Predicted binding of nanobody variants to a DUF5376 domain-containing protein

The target is the DUF5376 domain-containing protein from Pasteurellaceae, and the binder is a nanobody.

Target sequence: MIVEFGYYDSSGKLAPRCVAKDSSDNARRAIATYILTLNDIDIVRLVLDDLKNSELTWKYIGTEAFDAFIDHNRVKLGFDLLDKCDEIDDESDHTEYLIPRKKLTYLLERWLAFIQKPIPDPDYVEIIDSEEAYK

Starting nanobody, with residues here and below numbered sequentially along the chain: QVQLQESGGGLVQAGGSLRLSCAASGSTFSIRLVGWYRQAPGKEREQVAGISRGSLSNYADSVKGRFTISRDNDTVYLQMNSLKPEDTAVYYCAARVRPYYSGSDYADYWGQGTQVTVSS

Computed backbone of the complex, before any changes:
Amino acid sequence: MIVEFGYYDSSGKLAPRCVAKDSSDNARRAIATYILTLNDIDIVRLVLDDLKNSELTWKYIGTEAFDAFIDHNRVKLGFDLLDKCDEIDDESDHTEYLIPRKKLTYLLERWLAFIQKPIPDPDYVEIIDSEEAYK
Amino acid sequence: QVQLQESGGGLVQAGGSLRLSCAASGSTFSIRLVGWYRQAPGKEREQVAGISRGSLSNYADSVKGRFTISRDNDTVYLQMNSLKPEDTAVYYCAARVRPYYSGSDYADYWGQGTQVTVSS
């Protein structure tokens, strides 16, 4: 998948932004939203340590708004019900999304580097392709 | 505070089924994840299943395809099918109220446990 890293204005301050290139795809939006909710540098480092630990086959790595599990070579993701609209059908509330663990690791490595940069240009954008994880 | 009460344990023959229940009370709105753990004599405690507040679930390999975790309001269930003697253990319900936390994967609140015994 392809994501865009950039910035948005949050009450007069720039904040990091992650958006899926194809926002019509729910799985891609869910993955981009998970990355966006990891906005604490120390927490991103800890999640990366777990993702890179090849002996760790199971761990909850959810954020305030988003649930995630390490499951061997994949990560399962889902929206927390408290962040969903009350009009959503209860049966659709159980949708899970999958990403290869290696791709998420790559995206988060690039995200960590991005959120640590001093940023002079509010229009700066990076385009990240998760397929580069296999290079 | 959160209180957890397990029920549904017992004795069953190999190949049989049991359904465990975990009733949560107290500040249940704050629960992010409910897990089922088990501990057999002489073994370390292991998590066998977990379900999030958004109903995202995951399973240990040893129980995938045989166990199903589900949730109905403040009660979490573990349906255990095709039981094997190696599933014999005390089963604990546990709740996490914090999001991702560094260190060991653990829970904030624990039930007292319920015995499951699977005979040959």

All structures and binding outcomes described here are computed, not measured.

The starting nanobody serves as the first template. The first variant carries Asn58His, in CDR2. With this mutation in place, the binder appears to underperform the template, by a plain margin. In the template, binder Asn58 packs on target Trp58, Phe69, Asp71 and Lys76 and hydrogen-bonds to Lys76. His58 keeps only the packing on Trp58 and Phe69, and elsewhere binder Arg32 no longer packs on target Glu64. Histidine is larger than asparagine, and room at this spot may be limited. The template is unchanged.

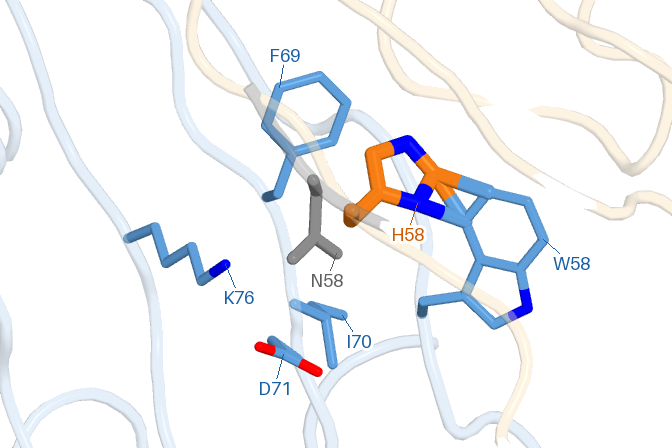
Close-up of Asn58His, with the old side chain in gray, the new one in orange and target residues Trp58, Phe69, Ile70, Asp71 and Lys76 in blue. Dashes in these pictures mark polar contacts in a single prediction; the text follows the consensus of the predictions, so the two can differ.

The next variant places glycine at the same CDR2 position, Asn58Gly. The interaction made by this variant is predicted to gain strength over the template, again by a plain margin. Gly58 has only slight contact with target Trp58 and Phe69, and the hydrogen bond to Lys76 is gone. Binder Arg32 loses a hydrogen bond to the backbone of target Thr63 and a salt bridge with Asp67, and binder Arg96 no longer packs on Tyr60. The one listed gain is packing of binder Leu56 on target Ala68. These contacts do not explain the improvement, though shedding bulk may suit a tight spot. Asn58Gly is carried forward, and this variant becomes the template.

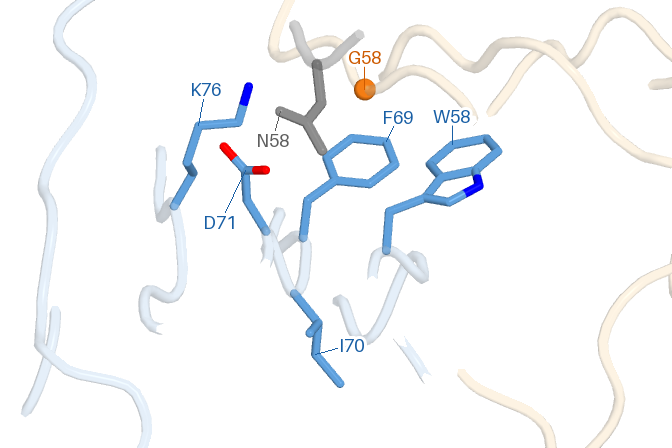
Close-up of Asn58Gly, with target residues Trp58, Phe69, Ile70, Asp71 and Lys76.

The next variant carries Pro99Gly, in CDR3. Binding to the target probably persists about unchanged. Pro99 of the template packs on target Thr63 and Glu64, whereas Gly99 only grazes Tyr60 and Gly62. In exchange, the backbones of binder Tyr101 and Ser102 each hydrogen-bond to target Lys59, and the side chain of Arg32 hydrogen-bonds to the backbone of Thr63. The new polar contacts may offset the lost proline packing. The template stays as it was.

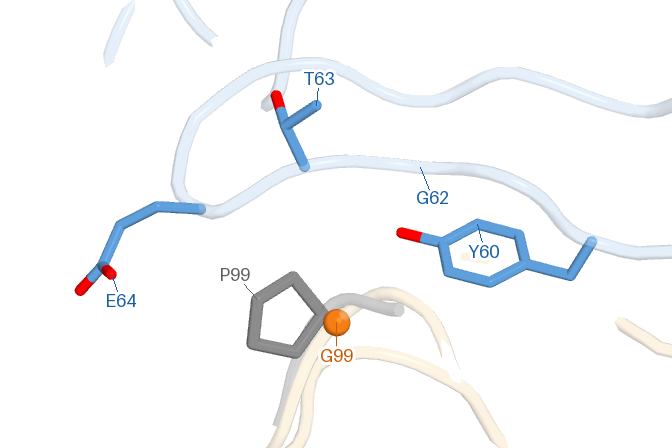
Close-up of Pro99Gly, with target residues Tyr60, Gly62, Thr63 and Glu64.

The next variant carries Ser52Tyr, in CDR2. Binding of the binder after this mutation is predicted to be far worse than that of the template. Ser52 packs on target Asp67 and hydrogen-bonds to it. With Tyr52 the model does not settle on a trustworthy placement, so no new contacts can be described. Tyrosine is much larger than serine, and the space beside Asp67 may not admit it. The template is retained.

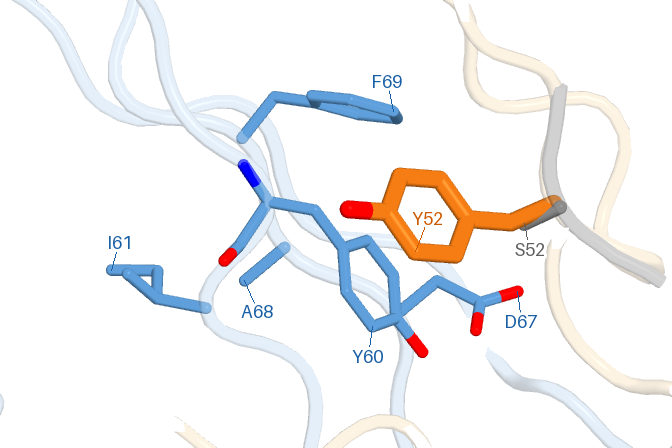
Close-up of Ser52Tyr, with the variant laid onto the earlier design's pose and target residues Tyr60, Ile61, Asp67, Ala68 and Phe69 drawn.

The next variant combines two CDR2 mutations, Gly50Met/Gly54Thr. With both in place, the binder appears to match the template closely. Gly50 only brushes target Trp58 and Phe69, while Met50 packs on both. Gly54 makes a backbone hydrogen bond to target Asp67. Thr54 keeps it, adds a hydrogen bond to the same residue and packs on Phe79 and Asp80. Binder Arg32 also gains a hydrogen bond to the backbone of Thr63 and a salt bridge with Asp67. The contacts do not show why these additions bring no predicted gain, and the two mutations are not separated. The template does not change.

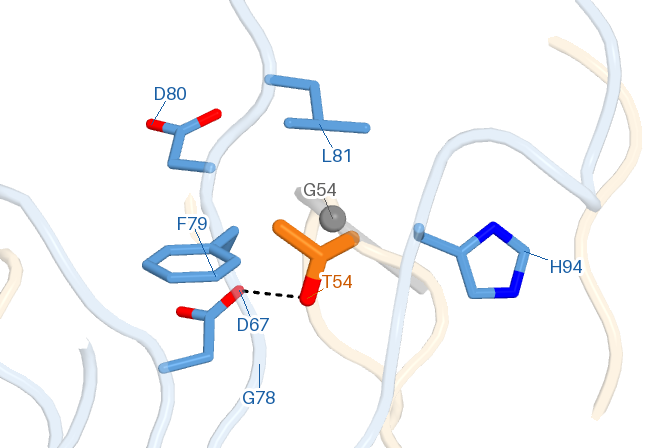
Close-up of Gly54Thr, with target residues Asp67, Gly78, Phe79, Asp80, Leu81 and His94.

The next variant carries Arg96Tyr, in CDR3. The interaction made by this variant is predicted to keep about the strength of the template. Arg96 has only marginal contact with target Tyr60, and Tyr96 has no lasting contact with the target. Its neighbors rearrange: binder Tyr100 gives up its packing on Leu46 and its hydrogen bond to that residue's backbone but now packs on Thr63, Tyr101 packs on Leu46 and Val47, and Pro99 leaves Thr63. With so little contact at position 96 to begin with, a small effect is unsurprising. The template is kept.

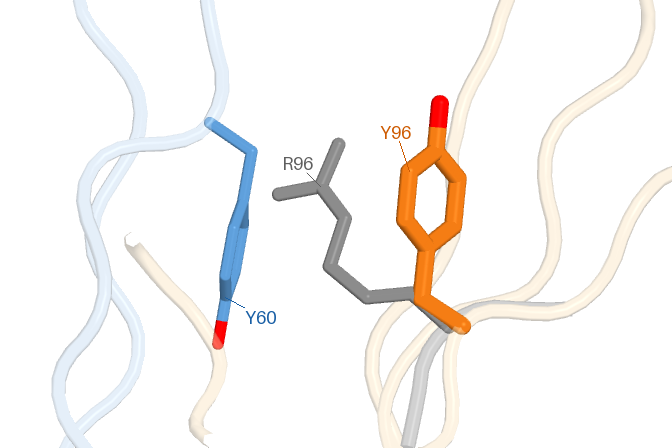
Close-up of Arg96Tyr, with target residue Tyr60.

The next variant joins two CDR3 mutations, Arg96Ile/Ser102Gly. Binding to the target probably deteriorates, and by a large margin. Ile96 touches target Tyr60 as lightly as Arg96 does. Ser102 packs on target Leu46, whereas Gly102 makes only slight contact with Lys59. Further away, binder Leu56 loses its packing on Ala68 and Ala60 its packing on Trp58, while Ser52 gains packing on Phe69. These modest changes do not account for so large a drop, and the pair cannot be divided into separate effects. The template remains in place.

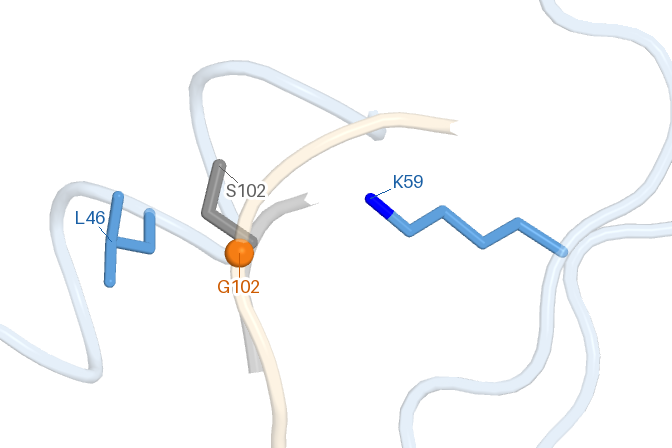
Close-up of Ser102Gly, with target residues Leu46 and Lys59.

The next variant carries Gly54Leu, in CDR2. Binding of the binder after this mutation is predicted to be worse than that of the template. The backbone hydrogen bond from position 54 to target Asp67 survives, and Leu54 packs on Asp67, Gly78, Phe79 and Asp80. Against this, binder Arg32 loses its salt bridge with Asp80, and Leu56 its packing on Ala68. A greasy side chain set between two acidic residues is probably a poor match in polarity. The template is not replaced.

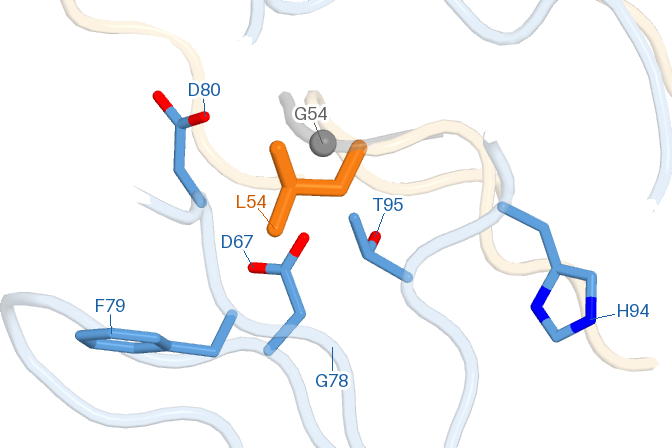
Close-up of Gly54Leu, with target residues Asp67, Gly78, Phe79, Asp80, His94 and Thr95.

The next variant carries two CDR2 mutations, Ser52Arg/Ser57Arg. With these in place, the binder appears to fall far short of the template. Ser52 packs on and hydrogen-bonds to target Asp67, and the backbone of Ser57 hydrogen-bonds to Lys76. Neither arginine is placed reliably by the model, so the fate of these contacts is unclear. Both replacements are much larger than serine, and crowding is a plausible reason, but the two are not tested apart. The template stands.

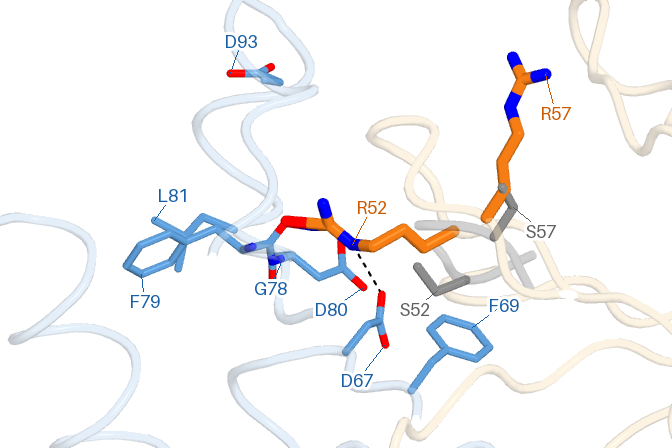
Close-up of Ser52Arg and Ser57Arg, with target residues Asp67, Phe69, Gly78, Phe79, Asp80, Leu81 and Asp93.

The next variant carries Arg53Tyr, in CDR2. The interaction made by this variant is predicted to lose strength against the template. Arg53 forms a salt bridge with target Asp80. Tyr53 packs on Leu82 instead, and the salt bridge is gone. Tyrosine carries no positive charge to pair with the aspartate, which probably explains the decline. The template is unaltered.

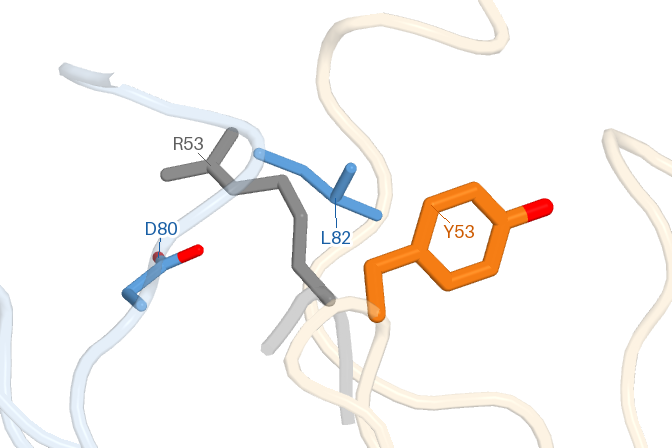
Close-up of Arg53Tyr, with target residues Asp80 and Leu82.

The next variant carries Gly54Ile, in CDR2. Binding to the target probably deteriorates, by a plain margin. Ile54 packs on target Asp67, Gly78, Phe79 and Asp80, but the backbone hydrogen bond to Asp67 is lost. Binder Leu56 also gives up its packing on Ala68 and Lys76. Arg32 gains a hydrogen bond to the backbone of Thr63, and Arg96 packs on Tyr60. As with leucine here, a nonpolar side chain beside two aspartates is a likely mismatch. The template is held.

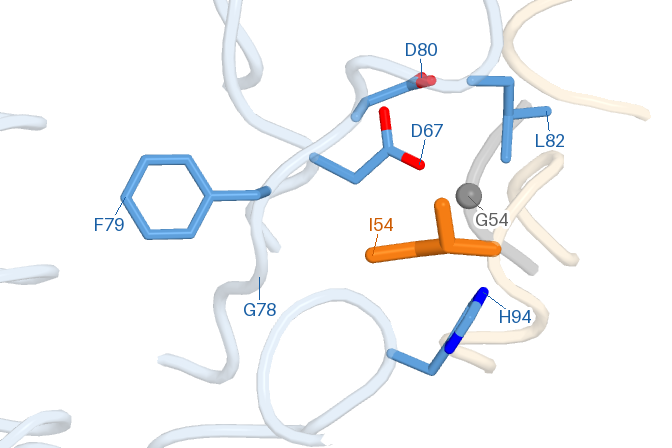
Close-up of Gly54Ile, with target residues Asp67, Gly78, Phe79, Asp80, Leu82 and His94.

The next variant combines Leu56Thr/Gly103Phe, the first in CDR2 and the second in CDR3. Binding of the binder after these mutations is predicted to be far worse than that of the template. Leu56 packs on target Asp67, Ala68, Phe69, Lys76, Leu77 and Glu96, while Thr56 packs only on Phe69 and Leu81. Gly103 barely meets Lys59, and Phe103 packs on Ile43 and Leu46. The whole binding pose shifts. Binder Arg32 exchanges its salt bridge with Asp80 for one with Asp83, packs on Leu82 and loses its hydrogen bond to the Glu64 backbone. Ser52 trades its hydrogen bond to Asp67 for one to the Leu81 backbone. Threonine is smaller and more polar than leucine, which may weaken the packing, but the part played by Phe103 is not isolated. The template persists.

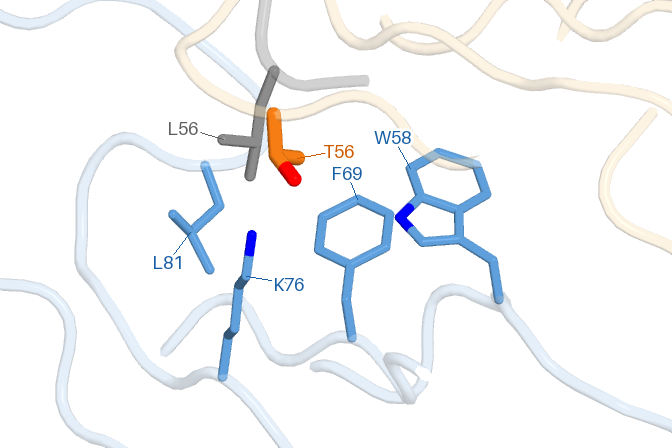
Close-up of Leu56Thr, with the old binder laid onto the new pose and target residues Trp58, Phe69, Lys76 and Leu81 drawn.

The next variant carries two adjacent CDR2 mutations, Ser57Pro/Gly58Tyr. With both in place, the binder appears to underperform the template. Pro57 keeps the backbone hydrogen bond to target Lys76, and Tyr58 packs on target Trp58, which Gly58 only skims. Nearby, binder Leu56 loses its packing on Asp67 and Ala68, and Ala60 its packing on Trp58. The bulk of tyrosine may disturb these neighbors, although the contribution of proline cannot be separated. The template carries on unchanged.

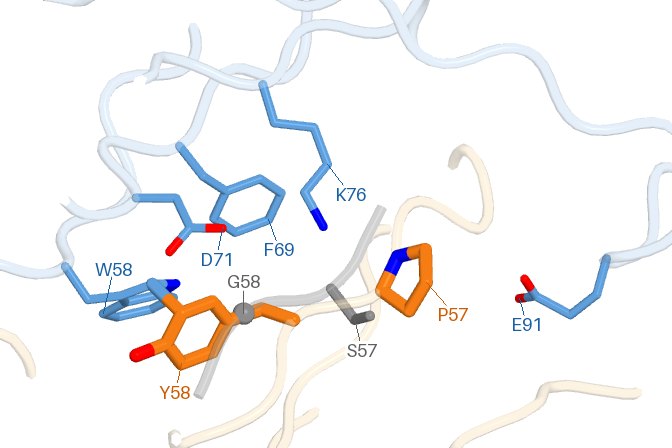
Close-up of Ser57Pro and Gly58Tyr, with target residues Trp58, Phe69, Asp71, Lys76 and Glu91.

The next variant carries Tyr59Phe, at the end of CDR2. The interaction made by this variant is predicted to keep roughly the strength of the template. Both side chains make only faint contact with target Trp58. Elsewhere, the backbone-to-backbone hydrogen bond between binder Tyr100 and target Gly62 disappears. The mutation removes just a hydroxyl group that has no listed contact with the target, which is consistent with the small effect. The template remains the same.

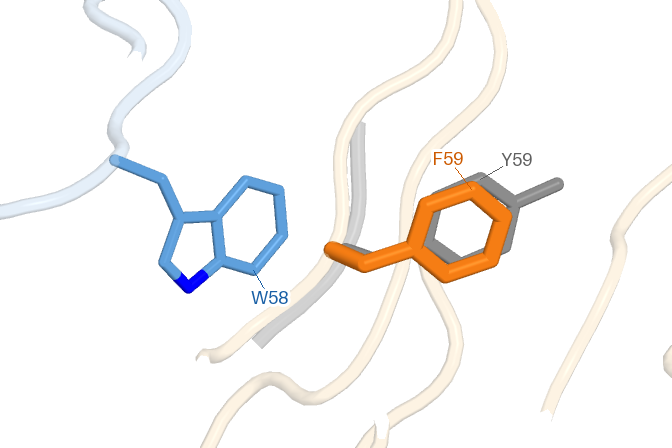
Close-up of Tyr59Phe, with target residue Trp58.

The next variant carries Leu33Asp, in CDR1. Binding to the target probably deteriorates, by a plain margin. Leu33 packs on target Tyr60, whereas Asp33 only lightly touches Tyr60 and Phe69. Binder Arg32 loses its hydrogen bond to the Glu64 backbone, Leu56 its packing on Lys76, and Pro99 its packing on Thr63. Arg96 gains packing on Tyr60, and Tyr106 on Lys59. A charged side chain is probably ill suited to a place facing two aromatic rings. The template is preserved.

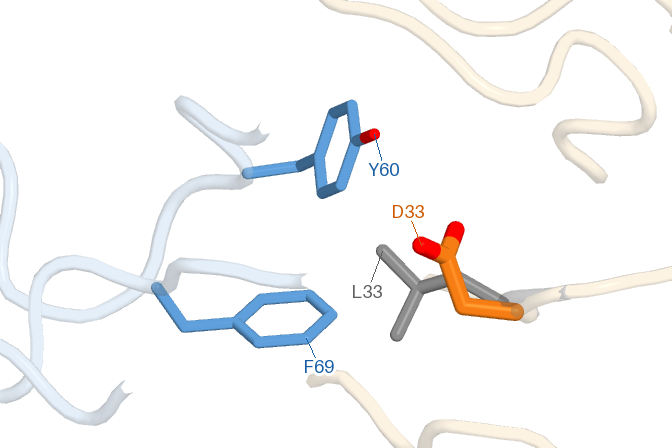
Close-up of Leu33Asp, with the old binder laid onto the new pose and target residues Tyr60 and Phe69 drawn.

The next variant combines Leu56Ser in CDR2 with Tyr101Phe in CDR3. Binding of the binder after Leu56Ser/Tyr101Phe is predicted to be far worse than that of the template. Ser56 keeps packing on target Phe69 and hydrogen-bonds to Glu96, but the broad packing of Leu56 on Asp67, Ala68, Lys76 and Leu77 is lost. Phe101, like Tyr101, makes only weak contact, now with Asp50, Lys59 and Tyr60. Binder Ser52 gains packing on Phe69, and Ala60 loses its packing on Trp58. The small, polar serine probably fills this nonpolar contact poorly, though the two mutations are not tested separately. The template is maintained.

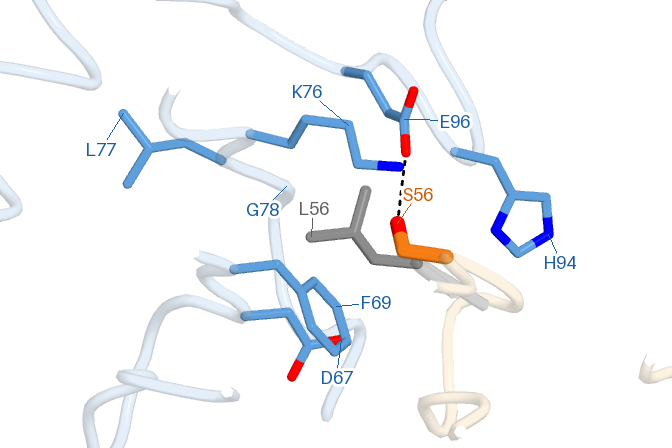
Close-up of Leu56Ser, with target residues Asp67, Phe69, Lys76, Leu77, Gly78, His94 and Glu96.

The next variant combines two CDR3 mutations, Pro99Gly/Gly103Asp. With both in place, the binder appears to outbind the template, by a plain margin. Gly99 replaces the proline packing on target Thr63 and Glu64 with light contact to Tyr60, Gly62 and Thr63. Asp103 has no lasting contact with the target, where Gly103 had slight contact with Lys59. The backbones of binder Tyr101 and Ser102 both gain hydrogen bonds to Lys59, while Ser102 loses its packing on Leu46. Pro99Gly alone gives the same backbone hydrogen bonds with about unchanged predicted binding, so they do not explain the gain. It may come from Gly103Asp or from the pair together. Both mutations are carried forward.

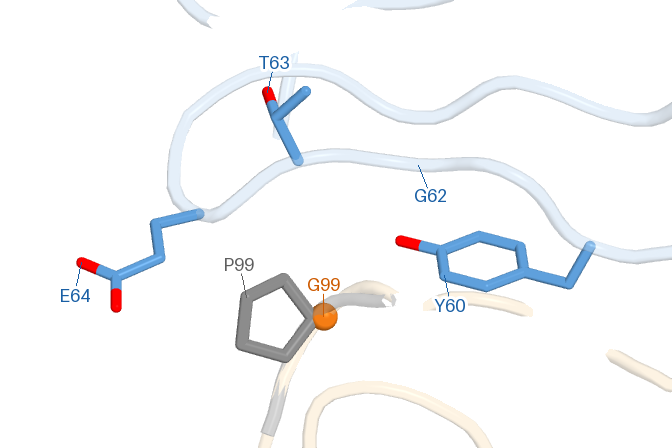
Close-up of Pro99Gly, with target residues Tyr60, Gly62, Thr63 and Glu64.

This last variant is the overall best. It differs from the starting nanobody by Asn58Gly, Pro99Gly and Gly103Asp, and its predicted binding is far better than that of the start.

Final nanobody: QVQLQESGGGLVQAGGSLRLSCAASGSTFSIRLVGWYRQAPGKEREQVAGISRGSLSGYADSVKGRFTISRDNDTVYLQMNSLKPEDTAVYYCAARVRGYYSDSDYADYWGQGTQVTVSS

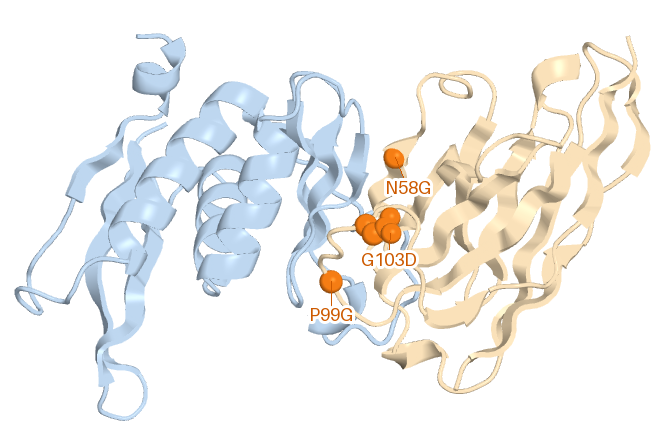
The whole final complex, with the target in pale blue, the binder in pale orange and the side chains that differ from the start shown as orange spheres.

For this target, the predictions favor a binder that pairs nonpolar packing with well-placed charge. Position 56 appears to need a large nonpolar side chain: leucine spans target Asp67, Ala68, Phe69, Lys76, Leu77 and Glu96, and both variants with a small polar residue there fare far worse, though each carries a second mutation. Position 33 favors leucine against Tyr60 over a negative charge. Position 53 favors arginine, which pairs with Asp80. Arg32 makes a salt bridge with the same aspartate, but it is never mutated, so its importance is inferred from contacts alone. The same holds for Tyr100, which packs on Ile43, Leu46, Val47 and Ile61 and hydrogen-bonds to Asp50, and for Lys64, which pairs with Asp71.

Small residues are favored at other CDR2 positions. Position 52 should stay serine beside Asp67, since tyrosine is predicted to be far worse and arginine fails alongside a second arginine. Position 58 favors glycine over asparagine, and asparagine over histidine; tyrosine also does poorly there, but only together with Ser57Pro. At position 54, leucine and isoleucine are best avoided between Asp67 and Asp80, while threonine is tolerated in combination with Gly50Met. In CDR3, glycine at 99 is acceptable, and aspartate at 103 is worth keeping with it, although its own effect is untested. Positions 59 and 96 tolerate the single changes tried, Tyr59Phe and Arg96Tyr, and so seem to matter less.